The target is a PemK-like, MazF-like toxin of a type II toxin-antitoxin system from Pedobacter, or possibly one domain of it.

Target sequence: MNNPNIEANKGDILWSNNNLNKSGRTAHYMVFMKPYDKHYFVGAMITHSKKFDNLPLEESYLKKTDSFGKGHKVVYDNSLVVSQPLFKKLDWQPFEKVGELTAEGIAFIEKHILGSAPGFYYDNV

Starting minibinder sequence: SSNYSEEEKEEIKEIIIILRREIKKLRKEGDPENEAIINFLESLMFILLKMLGFDDDDIAQLSEVFFNMPDEEFLKLLKQA

Predicted complex (target, then binder):
């Protein structure tokens, strides 16, 4: 990844309070899956929305503690993952790592989510 | 919860459909001078979606997939609101 402001590994759960998208939008959570180019990464969005055909995240997909034994900042009870992966601009930064998927969670995303082509917010942007 | 009659909800849905169509057209044209107008129309559309009971999580997801969602799927989403 050519992003000088963040180092991310597959399965990291990232959060940003970047308000560039101020059209009534709120901050949201992205699972980092892989770099794409110097402007984008491919990720999966975590949500609580029940108005879409989102996939449930099982508790076993989310690590409870980091590599130092410290609890992660975010509890994901009743969380869902959006079924289409997204190209996410690196200017969504700064990112904060707030969680990690387990190996089982990563496999779930790779099997059920990354089989679809990633989408952009705007086709022409 | 909704304080609007079914007729009022249908009017709100029709406005949302028009706004979505116009936003998509302006984005496709790619004129950077339209960015302020696009942001205004998006803000209005999301206000109207909130009036129909879309919450912040719904809006966040919609904002990421908005233009790639097929029209029939978007209309189904509005019907269920």
């Amino acid at each position: 990844m050519n992003n000088p402001n963040i180092e991310a590994n597959k399965g990291d759960i990232l959060w940003s309070n970047n308000n560039l998208n101020k059209s009534g939008r709120t901050a949201h959570y992205m699972v980092f899956m892989k770099p794409y180019d110097k402007h984008y990464f491919v990720g999966a969005m975590i949500t609580h929305s029940k108005k879409f055909d989102n996939l449930p995240l099982e508790e076993s997909y989310l690590k409870k503690t980091d590599s130092f034994g410290k609890g992660h900042k975010v509890v994901y009870d009743n969380s869902l993952v959006v079924s289409q992966p997204l190209f996410k601009k690196l200017d969504w930064q700064p990112f904060e790592k707030v969680g990690e998927l387990t190996a089982e969670g990563i496999a779930f995303i790779e099997k059920h989510i990354l089989g679809s082509a990633p989408g952009f917010y705007y086709d022409n942007v | 919860s909704s304080n609007y009659s079914e007729e009022e909800k249908e009017e709100i849905k029709e406005i949302i459909i028009i706004l979505r169509r116009e936003i998509k057209k302006l984005r496709k044209e790619g004129d950077p001078e339209n960015e302020a107008i696009i942001n205004f129309l998006e803000s209005l559309m999301f206000i109207l979606l909130k009036m129909l009971g879309f919450d912040d999580d719904d809006i966040a997801q919609l904002s990421e997939v908005f233009f790639n969602m097929p029209d029939e799927e978007f209309l189904k989403l509005l019907k269920q609101a």

All structures and all shifts in binding described here come from computation, not from experiment.

## Variant 1: E42Y, F46Y

Both changes lie in the binder's helix 2. E42 forms a salt bridge with the target's R25 and a hydrogen bond with its S23, which F46 also touches.

By the model, this variant is more likely to bind than the starting design, and it becomes the incumbent. Y42 only grazes R25, and Y46 has no consistent partner. Elsewhere, binder F54 and D58 gain contact with target F52, and binder V65 with target L86, while a few other contacts lapse. The benefit may come from this resettling, since the tyrosines' own contacts do not explain it.

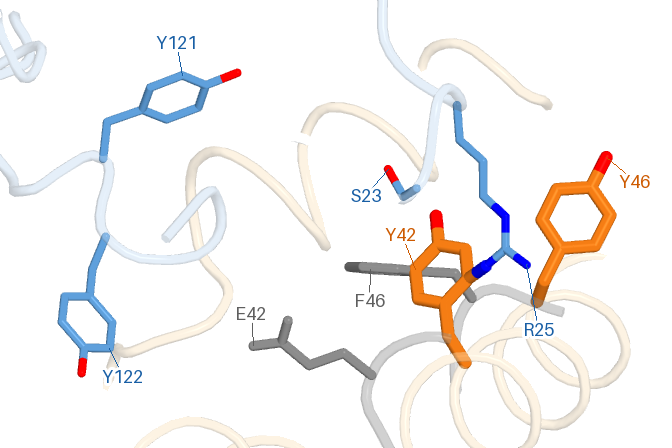
E42Y and F46Y beside target S23, R25, Y121 and Y122, with old side chains gray, new ones orange and target residues blue. Here and below, any dashes link polar atoms that lie close in one sampled model; a bond that most other predictions lack is treated as absent in the text.

## Variant 2: D58S, E64F

In the binder's helix 3, D58 hydrogen-bonds to target S49, forms a salt bridge with K51 and touches F52. E64 lies against target H28 and hydrogen-bonds to Y121.

The model rates the variant less likely to bind than the incumbent. S58 keeps S49 and F52 but loses K51, while F64 rests against R25, Y121 and Y122. Binder D57 gains hydrogen bonds, apparently too little to offset the removal of these acids.

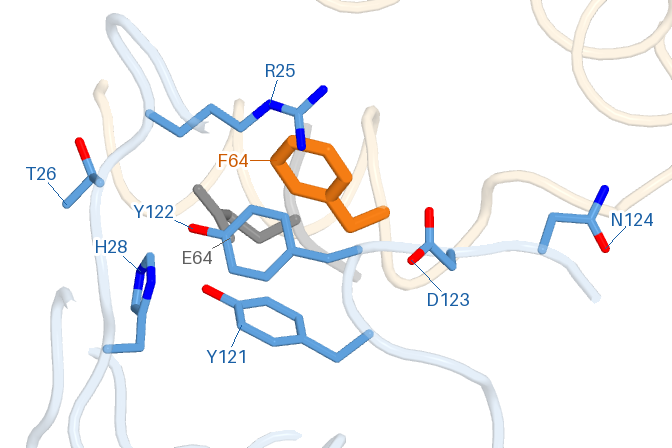
E64F with target R25, H28, Y121 and Y122.

## Variant 3: F67L, N68G

Binder F67, at the end of helix 3, has no consistent target contact. N68, in the following loop, brushes target Y122 and D123.

The predicted chance of binding is about the same, so the incumbent stays. L67 just reaches Y122 and G68 just reaches V125. Marginal contacts replace marginal contacts, though opposing effects could also be cancelling.

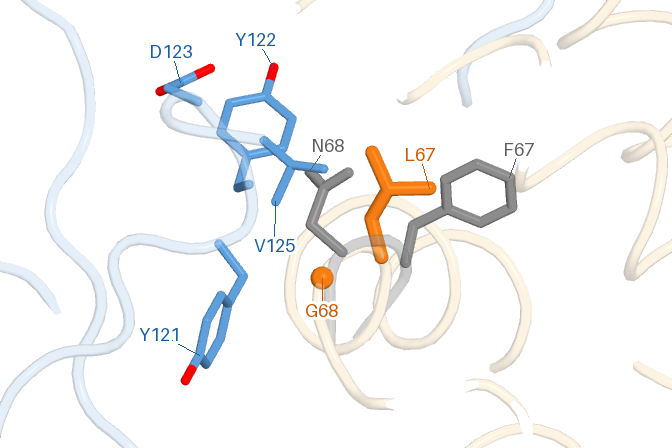
F67L and N68G with target Y121, Y122, D123 and V125.

## Variant 4: D57Y, F67H

Binder D57, early in helix 3, sits against target H48 and S49. F67 has no regular partner.

Binding becomes less likely, by the model. Y57 touches the same residues as the aspartate, and H67 finds nothing lasting. The contacts leave the loss unexplained, although a small acid may suit this polar loop better than a bulky ring.

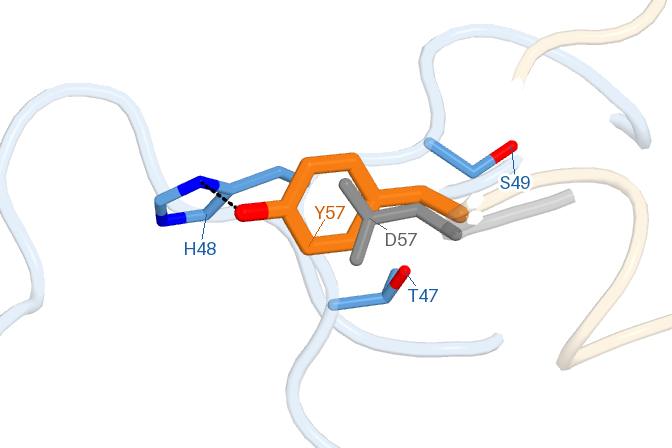
D57Y with target T47, H48 and S49.

## Variant 5: D58N, Q61D, Q80E

Binder D58 engages target S49, K51 and F52. Q61, a turn further along, lies against F52 and V82 and hydrogen-bonds to N54. In helix 4, Q80 touches F52 and hydrogen-bonds to its backbone.

The model finds this variant far less likely to bind and cannot place it reliably on the target. Removing the charge that pairs with K51 while adding acids around the hydrophobic F52 is a plausible cause, but the effects cannot be separated.

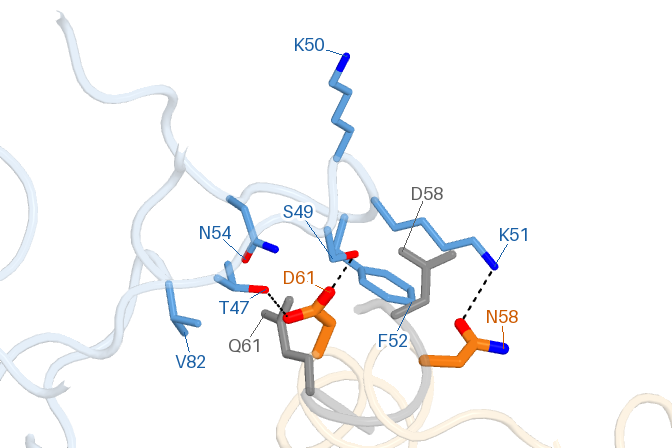
Q61D and D58N with target S49, K51, F52, N54 and V82.

## Variant 6: L62A

Binder L62, in helix 3, rests against the ring of target F52.

With this change alone, the design is far less likely to bind in the model, and no dependable bound arrangement emerges. Alanine is probably too short to cover the ring. It may also weaken the binder's own packing.

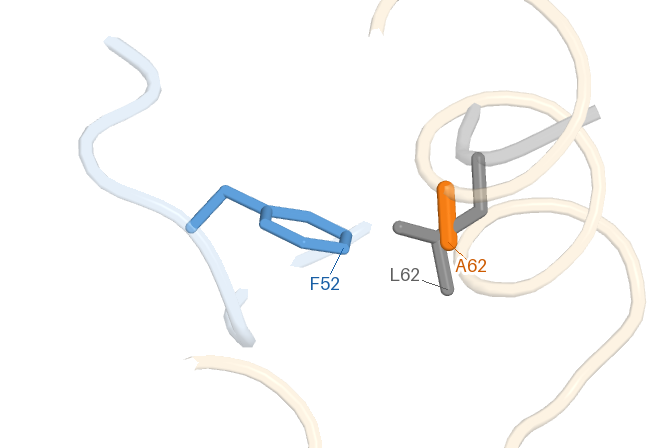
L62A with target F52.

## Variant 7: N68Q

The binder's loop residue N68 makes only glancing contact with target Y122 and D123.

The model sees little difference in the likelihood of binding, and the incumbent is kept. Q68 has no stable partner, and the binder shifts on the target. The longer amide seems to offer nothing useful.

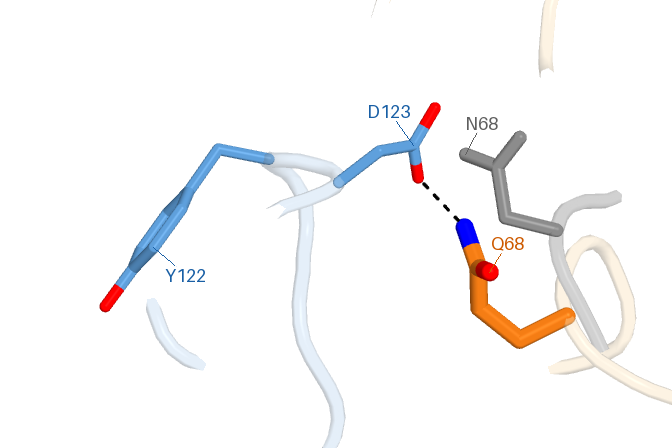
N68Q with target Y122 and D123.

## Variant 8: D58L

Binder D58 supplies a hydrogen bond to target S49 and a salt bridge to K51, next to F52.

This variant is much less likely to bind, by the model, which leaves its position on the target uncertain. Leucine is similar in size to aspartate but can make neither polar interaction. The site appears to need that polar chemistry despite the nearby aromatic ring.

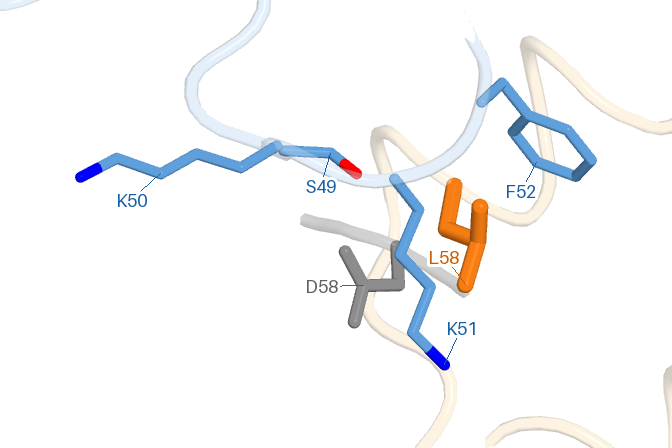
D58L with target S49, K50, K51 and F52.

## Variant 9: L62Q

The change replaces binder L62, whose target partner is F52.

The modelled likelihood of binding falls sharply, and no reliable complex forms. Glutamine restores the reach that alanine lacks, but with a polar tip. Together the two results suggest that this position needs both bulk and hydrophobicity.

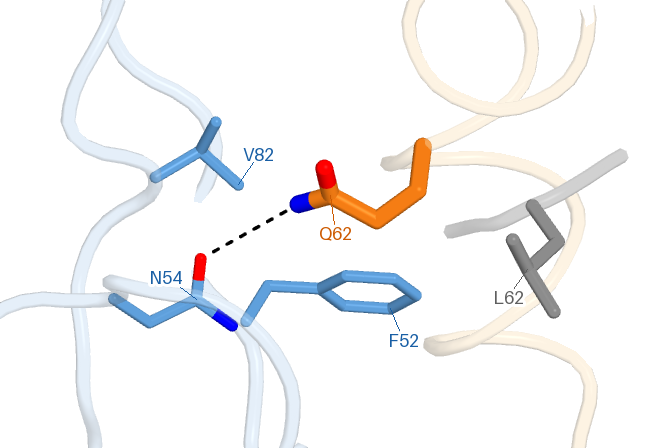
L62Q with target F52, N54 and V82.

## Variant 10: R27I, Y42L, E64T

In the incumbent, R27 of helix 1 forms a salt bridge with target D123, Y42 grazes target R25, and E64 contacts target H28 and Y121.

By the model, the variant is about as likely to bind as the incumbent, and it is not adopted. I27 now touches Y122, L42 touches V125 and T64 touches M45. These nonpolar contacts may compensate for the lost polar ones, or the originals may matter little.

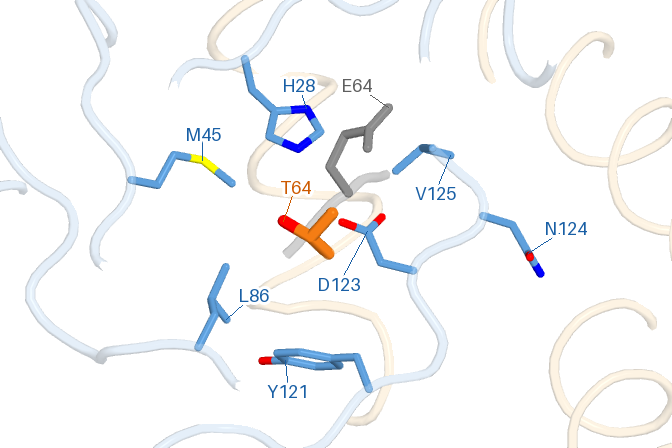
E64T with target H28, M45, L86 and Y121.

## Variant 11: D58E, S63T, F66Y

All three changes fall in the binder's helix 3. D58 engages target S49, K51 and F52, S63 skims target T26, and F66 lies against F52.

The model makes this variant more likely to bind, and it takes over as the incumbent. E58 keeps the hydrogen bond and salt bridge and also lies against S49. Y66 stays on F52, while T63 has no regular contact. Binder D57 moves from S49 to T47 and the H48 backbone, and binder A60 meets target H28. A longer acid may seat the helix better, although no change here is tested alone.

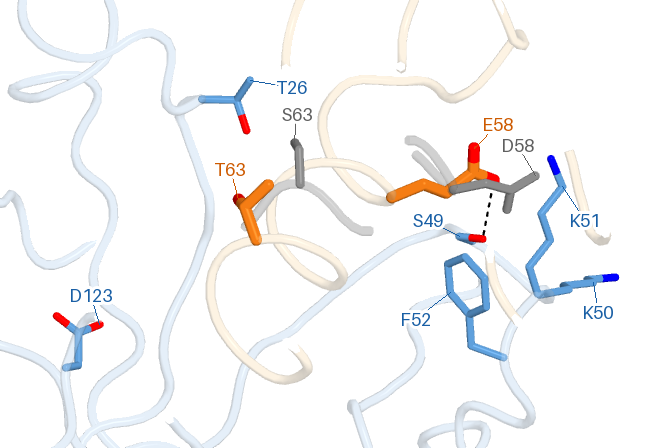
D58E and S63T with target T26, S49, K51 and F52.

## Variant 12: V65Q, Q80Y

Binder V65, in helix 3, sits against target M45, V82 and Q84. Q80 touches target F52 and hydrogen-bonds to its backbone.

Binding is far less likely than for the new incumbent, according to the model. Q65 retains only V82, and Y80 lies against K51 and F52 without the hydrogen bond. A polar side chain on a largely hydrophobic patch and the missing backbone bond could each contribute.

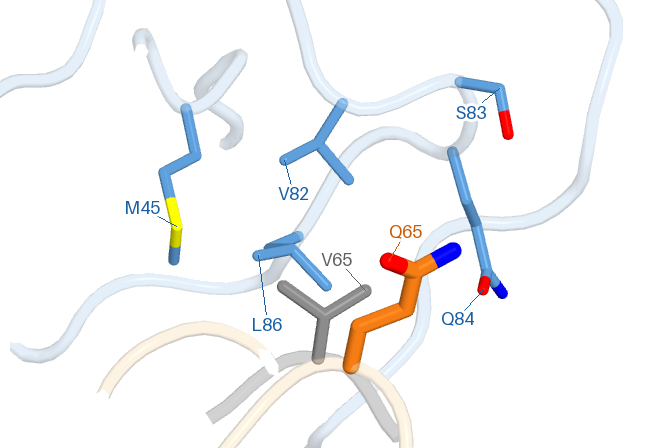
V65Q with target M45, V82, Q84 and L86.

## Variant 13: S43G, D57T, A60F

Binder S43, in helix 2, brushes target S23 and G24. D57 touches target T47 and hydrogen-bonds to the H48 backbone, and A60 fits against target H28 and M45.

The model judges the variant far less likely to bind. G43 loses contact, T57 keeps only T47, and F60 reaches L86 as well as H28 and M45. The binder shifts: its V65 leaves M45 and V82, and its E64 swaps target K88 for R25. The large ring may wedge the helix out of place, though the other changes could share responsibility.

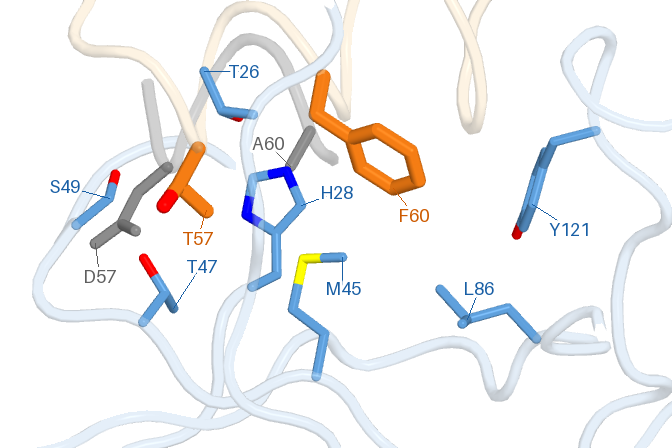
A60F and D57T with target H28, M45, T47 and L86.

## Variant 14: L62D

Binder L62 still lies against target F52 in the incumbent.

The variant is far less likely to bind, by the model, and has no trustworthy placement. Aspartate puts a charge where a hydrophobic side chain met the ring. As with alanine and glutamine, the likely cost is the loss of leucine's nonpolar bulk.

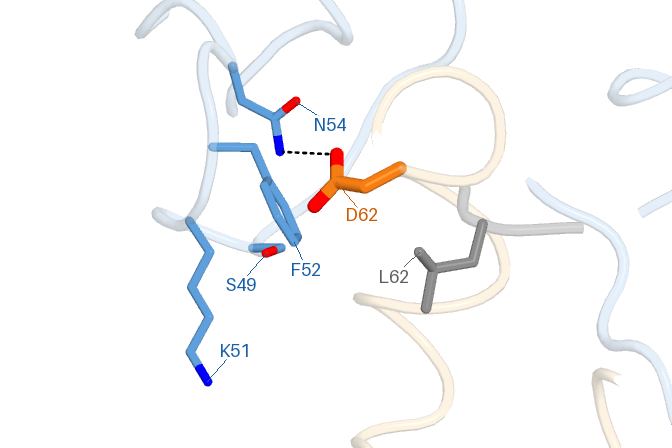
L62D with target S49, K51, F52 and N54.

## Variant 15: N68G

In the present incumbent, loop residue N68 rests against target Y121.

The design becomes more likely to bind, by the model, and this variant is the new incumbent. G68 only skims target F120, so added contact does not explain the gain. Glycine may let the backbone turn more easily after helix 3. The same change gives no net benefit in variant 3, where it accompanies F67L on an earlier incumbent, so its value seems to depend on context.

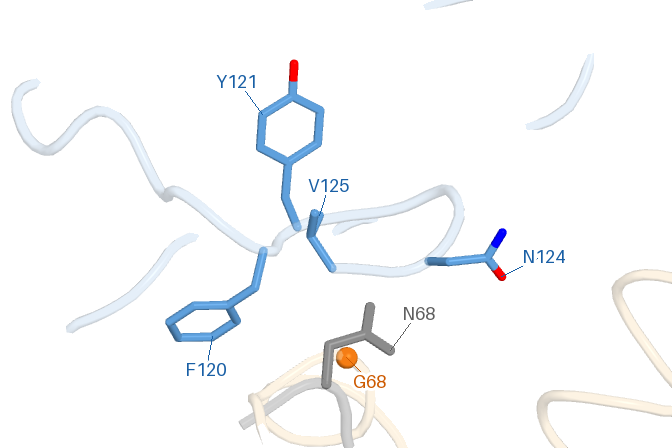
N68G with target F120, Y121, N124 and V125.

## Variant 16: E64Q

Binder E64 hydrogen-bonds to target H28 and forms a salt bridge with K88.

The predicted likelihood of binding hardly moves, and E64 is retained. Q64 hydrogen-bonds to H28, K88 and the T26 backbone, touches W92, and bonds to N124 through its own backbone. Neutral hydrogen bonds appear able to stand in for the charge here.

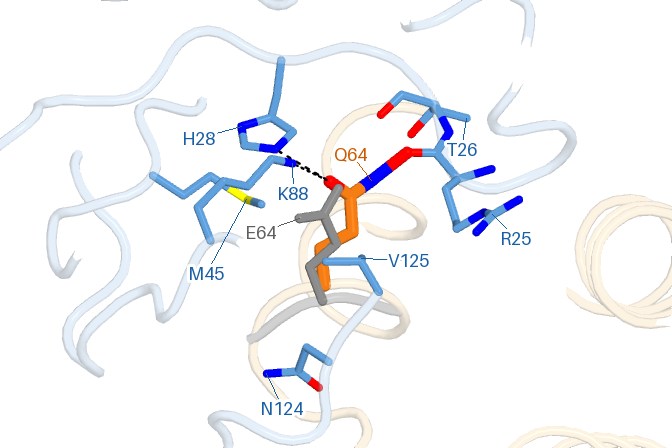
E64Q with target T26, H28, K88 and N124.

## Variant 17: V65N, F67Y, A81V

Binder V65 contacts target M45, V82 and Q84. F67 has no lasting partner, and the terminal A81 grazes target K51.

By the model, this combination is less likely to bind. N65 touches M45, V82 and L86 and hydrogen-bonds to the Q84 backbone. Y67 reaches N124 and V125, and V81 still grazes K51. Meanwhile, binder Y46 loses target G24 and T26, and binder D56 loses its backbone bond to T26. Those losses, or the cost of burying an amide, may outweigh the gains.

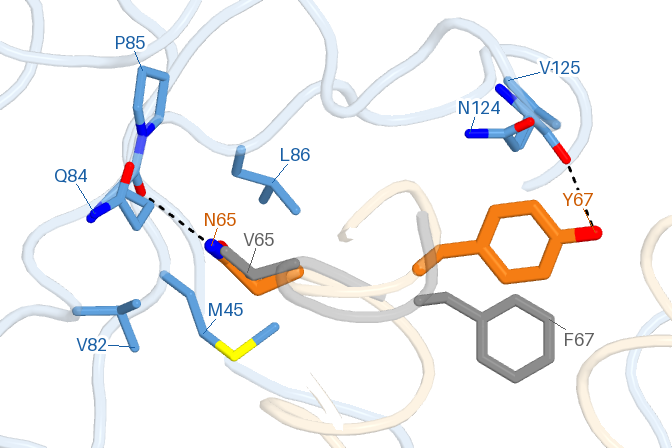
V65N and F67Y with target M45, V82, Q84, L86, N124 and V125.

## Variant 18: F54S

Binder F54, in the loop before helix 3, lies against target F52.

The change leaves the design less likely to bind in the model. S54 makes no sustained contact, and binder Q80 also stops resting on F52. The phenylalanine probably both covers the target's ring and helps organize the binder around it.

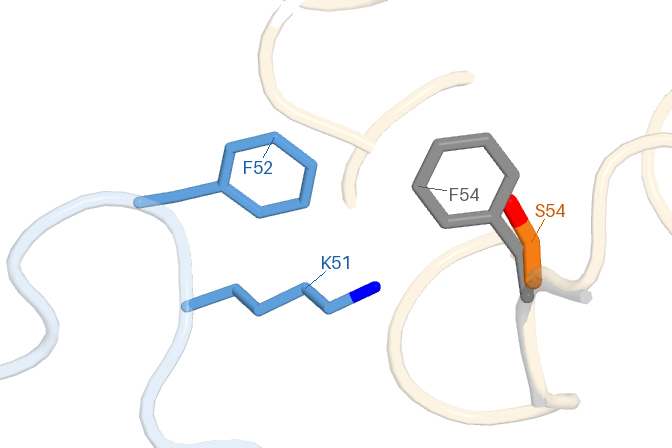
F54S with target K51 and F52.

## Variant 19: S43V, V65Y

Binder S43 lightly touches target S23 and G24, while V65 sits on target M45, V82 and Q84.

The model puts the chance of binding below the incumbent's. V43 remains peripheral. Y65 keeps valine's partners, adds P85 and L86, and hydrogen-bonds to the backbones of Q84, L86 and F120. However, binder Y42 and Y46 lose target G24, and Y46 also loses T26. Extra bulk at either changed position may pull helix 2 away from that loop.

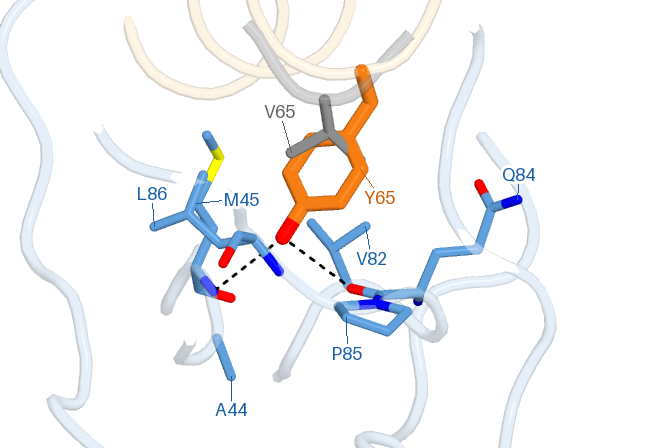
V65Y with target M45, V82, Q84, P85 and L86.

## The final design

The best design overall is variant 15, which carries E42Y, F46Y, D58E, S63T, F66Y and N68G. By the model, it is far more likely to bind than the starting design, and its interface is predicted with confidence.

Final sequence: SSNYSEEEKEEIKEIIIILRREIKKLRKEGDPENEAIINFLYSLMYILLKMLGFDDDEIAQLTEVYFGMPDEEFLKLLKQA

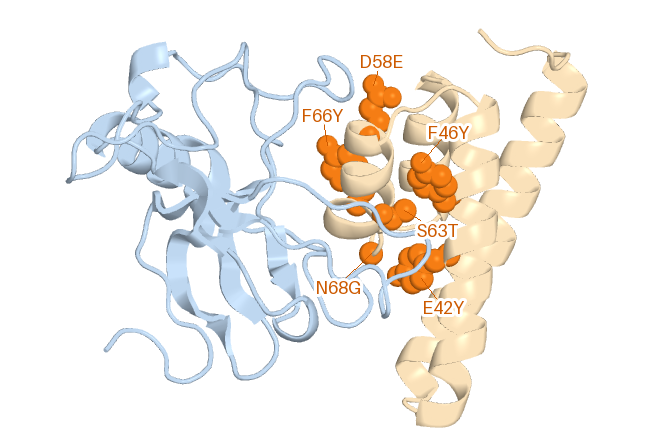
The final complex, with the target pale blue, the binder pale orange and side chains that differ from the start as orange spheres.

## What the target wants

The predictions favor a binder that surrounds target F52, here with F54, E58, Q61, L62, Y66, L77 and Q80. The clearest needs are a bulky hydrophobic residue at binder position 62, where alanine, glutamine and aspartate are each very costly, and a ring rather than serine at 54. Beside them, position 58 does best with an acid that reaches target S49 and K51. Every variant that removes this charge is predicted to fare worse.

Further along helix 3, the predictions favor keeping D57 by target T47 and H48, a small A60 against H28 and M45, and a compact, nonpolar V65 against M45 and V82. That evidence is less direct, since these positions only change in combination. Binder position 64 accepts either glutamate or glutamine near target H28 and K88, and glycine suits 68 in the final context. In the final model, binder Y42 and Y46 lie along the target's G24 to T26 loop.

The things to avoid are stripping hydrophobic cover from target F52, neutralizing binder position 58, and adding bulky or polar side chains that gain local contacts while the rest of the interface loses its fit.